Researcher: The target is an N-acetyltransferase domain-containing protein from Neisseriaceae: MSLLTLLRPATVQDCKDIFKVHLHSVQYTCILSYNEHALKVWEGLLNTESYLPTISDPDKALWVAEYKGNIQGFFQIDCQEAQLDALYVHPLFHNLGLGTALLHQAETIAHKSGLSFLKLYASLNSVPFYLLNRYESLGSAVLQLDPSIKIKCELMRKHL

The starting nanobody, numbered sequentially along its chain, is: QVQLQESGGGLVQAGGSLRLTCALSERVSSSYILGWFRQPPGKEREFVASLFVNNGKTHYTDSVKGRFTISRDNAENTLYLQMNSLKTEDTAVYYCAAQKIFRADENDWFQYWGQGTQVTVSS

This is the structural model for those sequences.
């Protein structure tokens, strides 16, 4: 029978589940591209409360993907920066189309907000996903995790 | 792009306190890291303290831990460095700096810098 995937705006009650998806993605997906010490520092930057300001900000959007009734993916966009700030699918739920569905929804919101492009800083492990979705690479970039640790990423952009 | 201007430097006696102020030309978003650096006489510029806007976490170089406090006032677009228990080795030109958490790889770790303010600690 058909699988049920629901995309909807996040509510304040979703923050713990969003945090779980985010944390597990850093822990278990990004380890393929980054060393364990950097990932531990990255994990320390995440917290449940960081999503609350986004939910209430009219220039931002935070959406979740429910798969069989449970949150297994999310994205966050910043329309003032024309930027996809985050898009993650729980590692155990990859290859079910959730990432593509989330990305298309984010692009729809961005386009309806008047944006002519959407940019993002892709983790190295996610670059193939964005290339398949017609993002172009604009060059190497970094995420600064603390004063002594940075990790490589890729600045990417798509015209909407 | 953000512009930064330091103030509050001056001459202070060892053991004294001084508060540096950095005016930012605009409010910075959660995607920024703010920081203080210093250049002692005849030495390379060195890290003093940083603050991640997104979660408020701070970092300090070992020689200033417990004596210096970095903070900001979002309403005033202002970054502070409270310096207590000053020592003669704290004498330096102090710079505030800002960068986006995500940035192009070819830069030093801070993109935007102030002009600096002199702090002189006398014995």
């Amino acid at each position: 029978m058909s699988l049920l995937t629901l995309l909807r705006p996040a509510t304040v009650q979703d923050c713990k589940d969003i945090f779980k998806v985010h944390l597990h993605s850093v822990q278990y997906t990004c380890i393929l591209s980054y060393n364990e010490h950097a990932l531990k520092v990255w994990e320390g930057l995440l917290n449940t409360e960081s999503y609350l300001p986004t939910i209430s900000d009219p220039d931002k959007a935070l959406w979740v993907a429910e798969y069989k009734g449970n949150i297994q993916g999310f994205f966050q966009i910043d329309c003032q920066e024309a930027q996809l700030d985050a898009l993650y699918v729980h590692p155990l739920f990859h290859n079910l189309g959730l990432g593509t569905a989330l990305l298309h929804q984010a692009e729809t919101i961005a386009h309806k907000s008047g944006l002519s492009f959407l940019k993002l800083y892709a983790s190295l492990n996610s670059v193939p996903f964005y290339l398949l979705n017609r993002y172009e690479s604009l060059g190497s970039a970094v995420l600064q995790l603390d004063p002594s640790i940075k990790i490589k990423c890729e600045l990417m952009r798509k015209h909407l | 792009q953000v512009q930064l201007q330091e103030s509050g430097g001056g001459l202070v006696q060892a053991g004294g306190s001084l508060r540096l102020t950095c005016a930012l030309s605009e409010r910075v978003s959660s995607s920024y890291i703010l920081g203080w650096f210093r250049q002692p006489p005849g030495k390379e510029r060195e890290f003093v303290a940083s603050l991640f806007v997104n979660n408020g976490k701070t970092h300090y170089t070992d020689s200033v831990k417990g004596r210096f406090t970095i903070s900001r006032d979002n309403a005033e677009n202002t970054l502070y460095l409270q310096m207590n228990s000053l020592k003669t080795e704290d004498t330096a030109v102090y710079y505030c700096a800002a960068q986006k958490i995500f940035r192009a790889d070819e830069n030093d770790w801070f993109q935007y810098w102030g002009q600096g303010t002199q702090v002189t600690v006398s014995s």

Modeller: All structures and binding outcomes here are computed, not measured.

Researcher: The first step edits the binder's CDR3 with A104->L and W109->V. A104 grazes target S140 and A141, while W109 rests against target Q144 and P147. What happens?

Modeller: The prediction is about level, so the starting design remains the reference. L104 meets target A141 and L155, and binder E106 gains target V142 and K150. However, V109 makes no lasting contact, and binder K100 loses its salt bridge to target E81. Gains and losses may cancel.

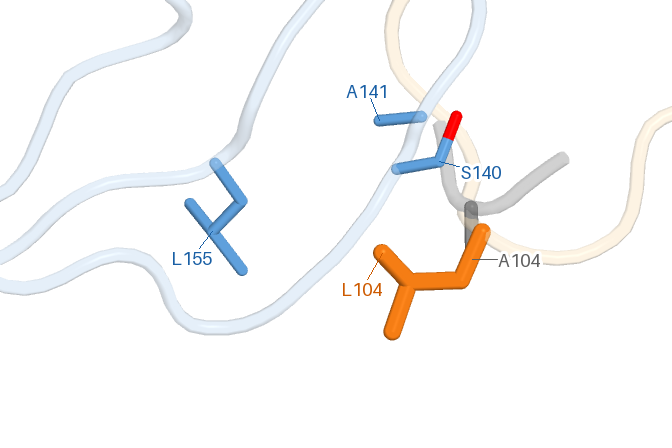
A104->L beside target S140, A141 and L155, with the old side chain gray, the new one orange and target residues blue. Only one of the repeated predictions is pictured each time, with dashes for its possible hydrogen bonds; the description keeps to bonds found in a majority of the models.

Researcher: What about F102->L with D105->Q? F102 sits against target Y121, L143 and C153; D105 lies along target S140 to V142 and pairs with K150.

Modeller: That scores below the reference, with no reliable placement on the target. Losing either the aromatic ring or the salt bridge could be responsible.

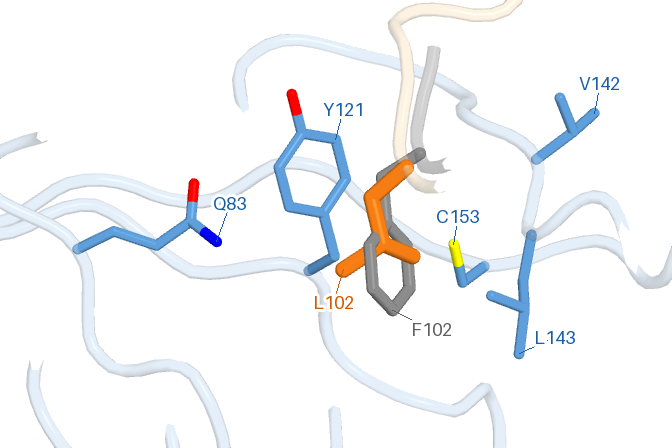
F102->L near target Y121, L143 and C153.

Researcher: Next come I33->P in CDR1 and F52->Y in CDR2. I33 touches target Q144, and F52 touches target L45, L145 and D146.

Modeller: The pair is predicted to impair binding, and its pose is uncertain. Proline may distort the backbone, or the added hydroxyl may fit poorly.

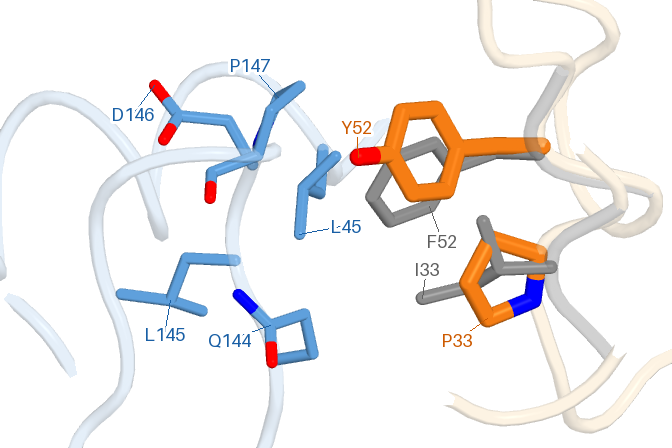
F52->Y and I33->P, overlaid on the reference pose, near target L45 and Q144 to P147.

Researcher: And F52->K with I101->L? F52 has those same partners, while I101 contacts target L143 and forms a backbone hydrogen bond with Q144.

Modeller: It comes out behind in the prediction, without dependable contacts to read. Lysine puts charge beside two target leucines, and losing isoleucine's beta branch may disfavor the extended backbone at 101.

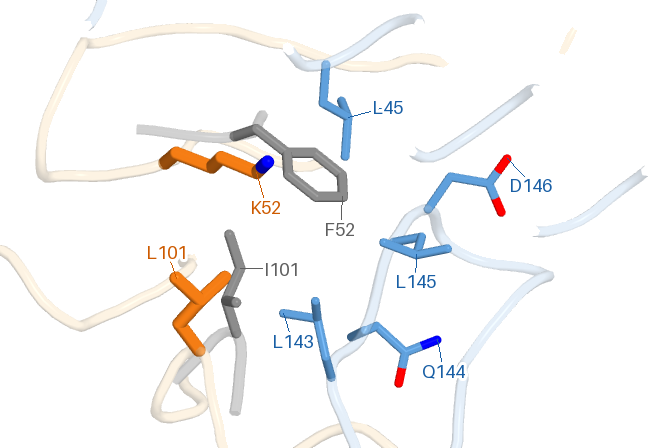
I101->L and F52->K near target L45, L143, Q144 and L145.

Researcher: Suppose F102->R accompanies R103->F. F102 occupies the target's Y121 patch. R103 lies against target V142, pairs with its backbone and hydrogen-bonds to Q144, close to the target's positive K150.

Modeller: This also scores below the reference. No clear pose emerges, but a charged side chain at 102 seems ill suited to that largely hydrophobic patch.

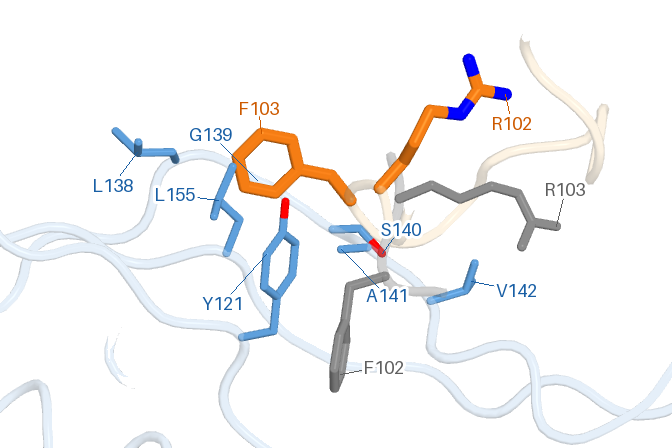
R103->F and F102->R, overlaid on the reference pose, near target Y121, A141 and V142.

Researcher: How do S50->A and F102->S fare? Binder S50 only brushes target P147, while F102 covers target Y121, L143 and C153.

Modeller: They are predicted to impair binding, and the placement is unresolved. Serine is probably too small and polar to replace the ring, though the edits cannot be separated.

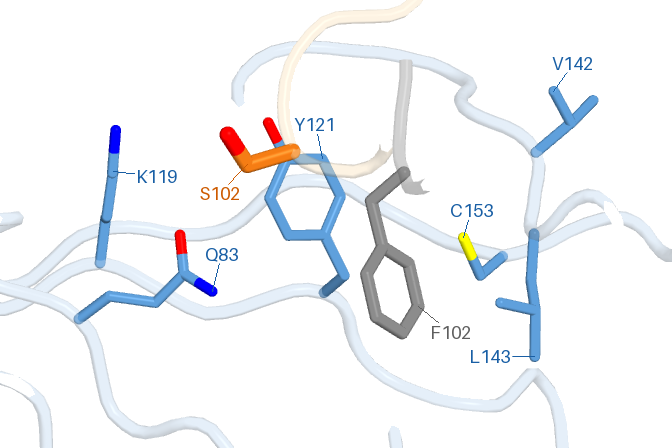
F102->S, overlaid on the reference pose, near target Y121, L143 and C153.

Researcher: Take F102->Y on that same patch, with A104->P, where alanine skims target S140 and A141.

Modeller: This comes out ahead in the prediction and becomes the reference. Y102 keeps the ring's contacts, and P104 lightly touches target Y121, S140 and A141. Binder N54, N55 and D105 gain hydrogen bonds to the backbones of target L45, G44 and S140, respectively. Proline may steady CDR3, but either edit could contribute.

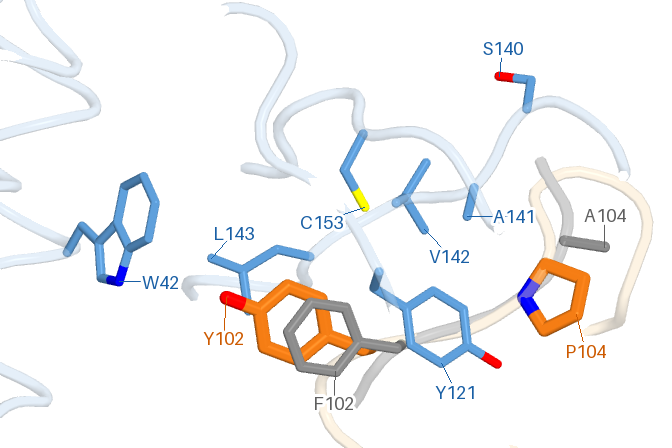
F102->Y and A104->P near target Y121, S140, A141, L143 and C153.

Researcher: From there, what of I101->L and Y102->N? Both old residues touch target L143; I101 also bonds to Q144, and Y102 reaches Y121 and C153.

Modeller: The design scores far below the reference and has no trustworthy pose. Ring loss is again a plausible cause, although leucine at 101 has now featured in two setbacks.

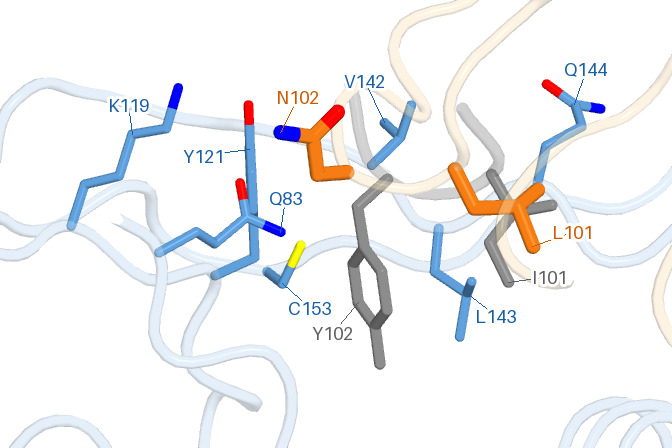
Y102->N and I101->L, overlaid on the reference pose, near target Y121, L143, Q144 and C153.

Researcher: Consider S30->N and R103->G. S30 grazes the target's S50, and R103 hydrogen-bonds to target V142 and Q144.

Modeller: Together they come out behind, with the predicted arrangement uncertain. Glycine removes the side chain and may loosen the backbone that pairs with the target strand.

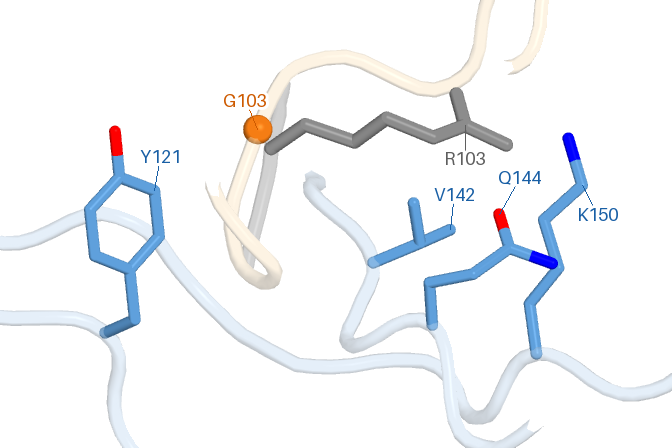
R103->G near target V142, Q144 and K150.

Researcher: What about S31->Y and R103->H? S31 has no stable contact, while R103 holds target V142 and Q144 near K150.

Modeller: They are predicted to improve binding greatly, and both enter the reference. Y31 hydrogen-bonds to target D78 and D85 and lies against them and E81. H103 keeps arginine's bonds without the like-charge encounter, and binder D105 regains its salt bridge to target K150. Binder K57 meets target L45, although the N54 and N55 hydrogen bonds and K100 salt bridge disappear. Both the new CDR1 anchor and reduced repulsion may help.

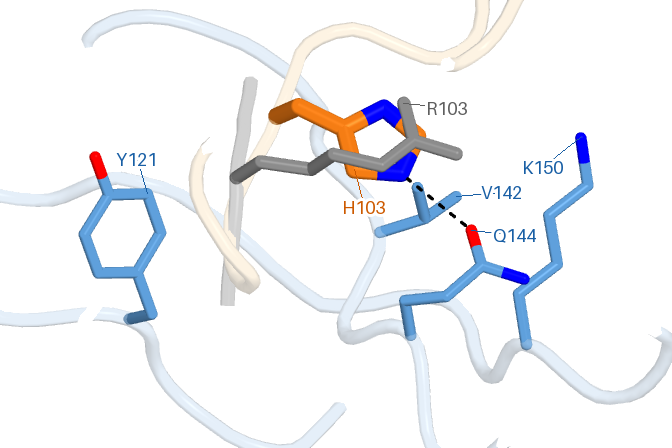
R103->H near target V142, Q144 and K150.

Researcher: Now Y31->R and K57->M. Y31 engages the target's acidic D78, E81 and D85, and K57 leans on target L45.

Modeller: That scores far below the reference. R31 forms salt bridges with target D78 and D85, and M57 still touches L45, so the contacts do not readily explain it. Perhaps the charge pairs fail to repay the cost of shedding water.

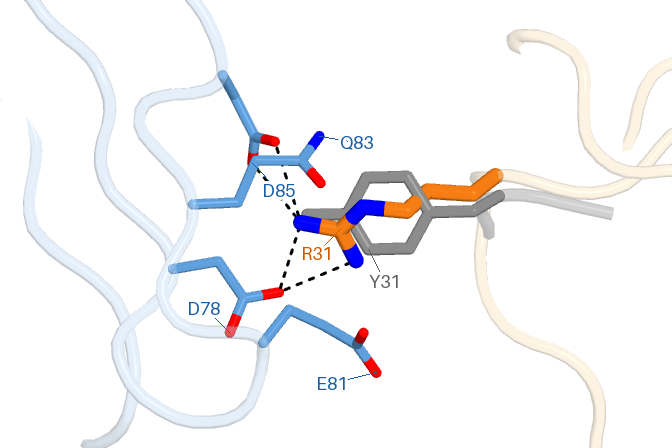
Y31->R near target D78, E81 and D85.

Researcher: And I101->W with H103->F? I101 contacts target L143 and Q144, and H103 contacts target V142 and Q144.

Modeller: The prediction puts this far behind, with no settled pose. Tryptophan may crowd the paired backbones, and phenylalanine's side chain cannot hydrogen-bond.

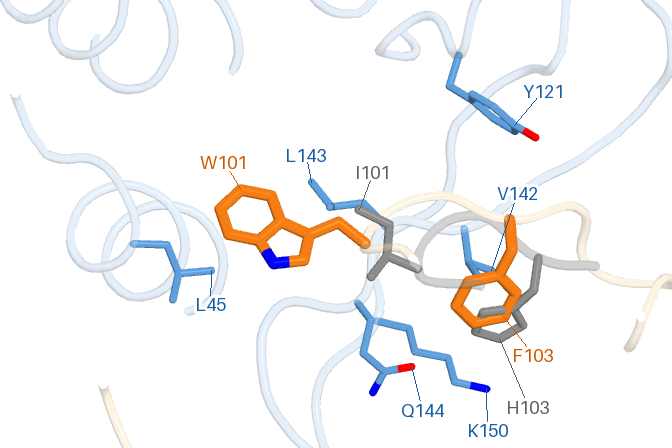
I101->W and H103->F near target V142, L143 and Q144.

Researcher: The next step is N55->R and Y102->I. N55 just reaches target L45, and Y102 rests on target Y121, L143 and C153.

Modeller: It is predicted to impair binding severely. The new contacts are unclear and arginine may contribute, but the result fits the idea that hydrophobicity without a ring is insufficient at 102.

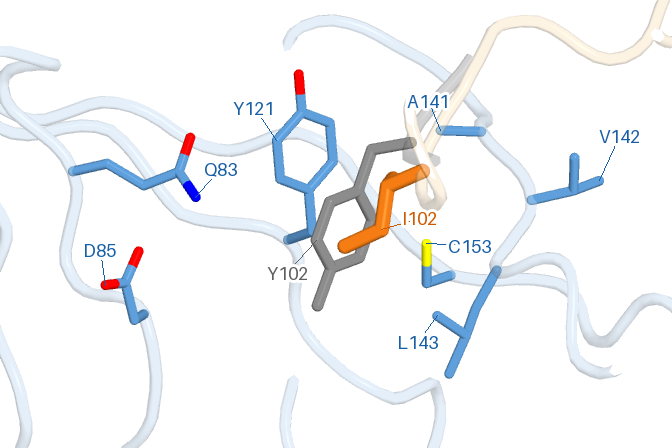
Y102->I near target Y121, L143 and C153.

Researcher: How about N55->H with K100->R? N55 has that faint contact with target L45, and K100 now has no steady partner.

Modeller: This scores above the reference and replaces it. H55 settles against target L45, and R100 forms a salt bridge with target E81. The ring's broader surface and arginine's reach may both contribute.

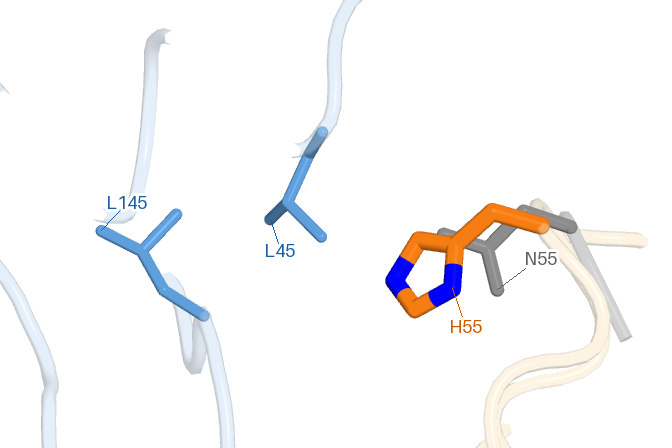
N55->H near target L45 and L145.

Researcher: What follows from F52->Y and Y102->F? F52 spans target Q144 to P147, and Y102 covers target Y121, L143 and C153.

Modeller: The pair comes out far behind in the prediction. F102 keeps the same partners, but Y52 trades packing for hydrogen bonds to the backbone of target Q144 to D146, and binder H55 loses target L45. That suggests trouble at 52, though losing the hydroxyl at 102 may also matter.

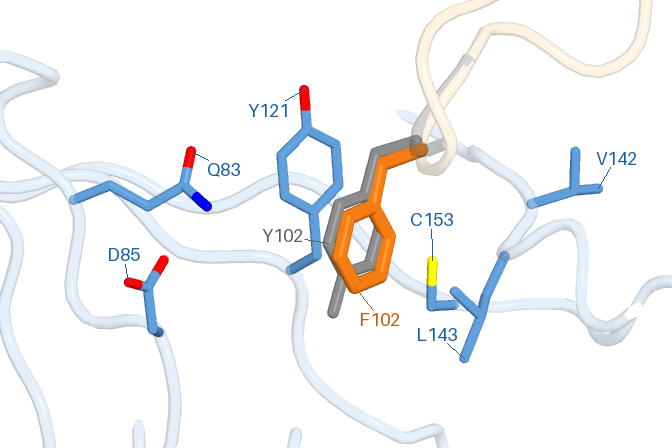
Y102->F near target Y121, L143 and C153.

Researcher: And Y31->W with P104->V? Y31 bonds to target D78 and D85 and touches E81; P104 brushes target S140 and A141.

Modeller: It scores far below the reference. W31 retains only packing against target D85, while V104 grazes target S140, A141 and L155. Binder F47 gains target P147, but F52 loses target Q144 and P147, and K57 loses target L45. The missing tyrosine hydrogen bonds probably matter, and CDR3 may also loosen.

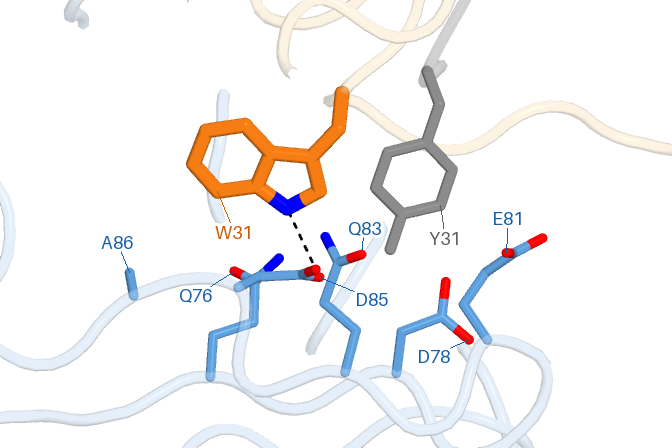
Y31->W near target D78, E81 and D85.

Researcher: Which design is best overall?

Modeller: The one carrying S31->Y, N55->H, K100->R, F102->Y, R103->H and A104->P. It scores far above the start, with a confidently predicted interface: QVQLQESGGGLVQAGGSLRLTCALSERVSSYYILGWFRQPPGKEREFVASLFVNHGKTHYTDSVKGRFTISRDNAENTLYLQMNSLKTEDTAVYYCAAQRIYHPDENDWFQYWGQGTQVTVSS

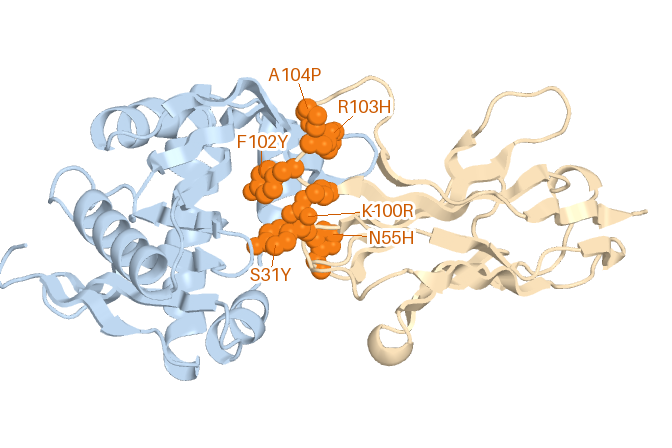
The whole final complex, with the target pale blue, the binder pale orange and side chains that differ from the start as orange spheres.

Researcher: So what does this target want from a binder?

Modeller: The predictions favor a CDR3 whose backbone pairs with target V142 and Q144, using isoleucine at 101 and a polar, largely neutral histidine at 103. Between them belongs an aromatic ring, tyrosine in the best design, against target Y121, L143 and C153. Binder R100 and D105 complement the charges of target E81 and K150.

They also favor tyrosine at 31 for target D78 and D85, phenylalanine at 52 along target Q144 to P147, and H55 and K57 against target L45. Binder I33, H59 and W109 complete the packing.

Because edits come in pairs, individual preferences remain inferences. Still, the predictions argue against nonaromatic residues at 102, leucine or tryptophan at 101, glycine or phenylalanine at 103, tyrosine or lysine at 52, and arginine or tryptophan at 31.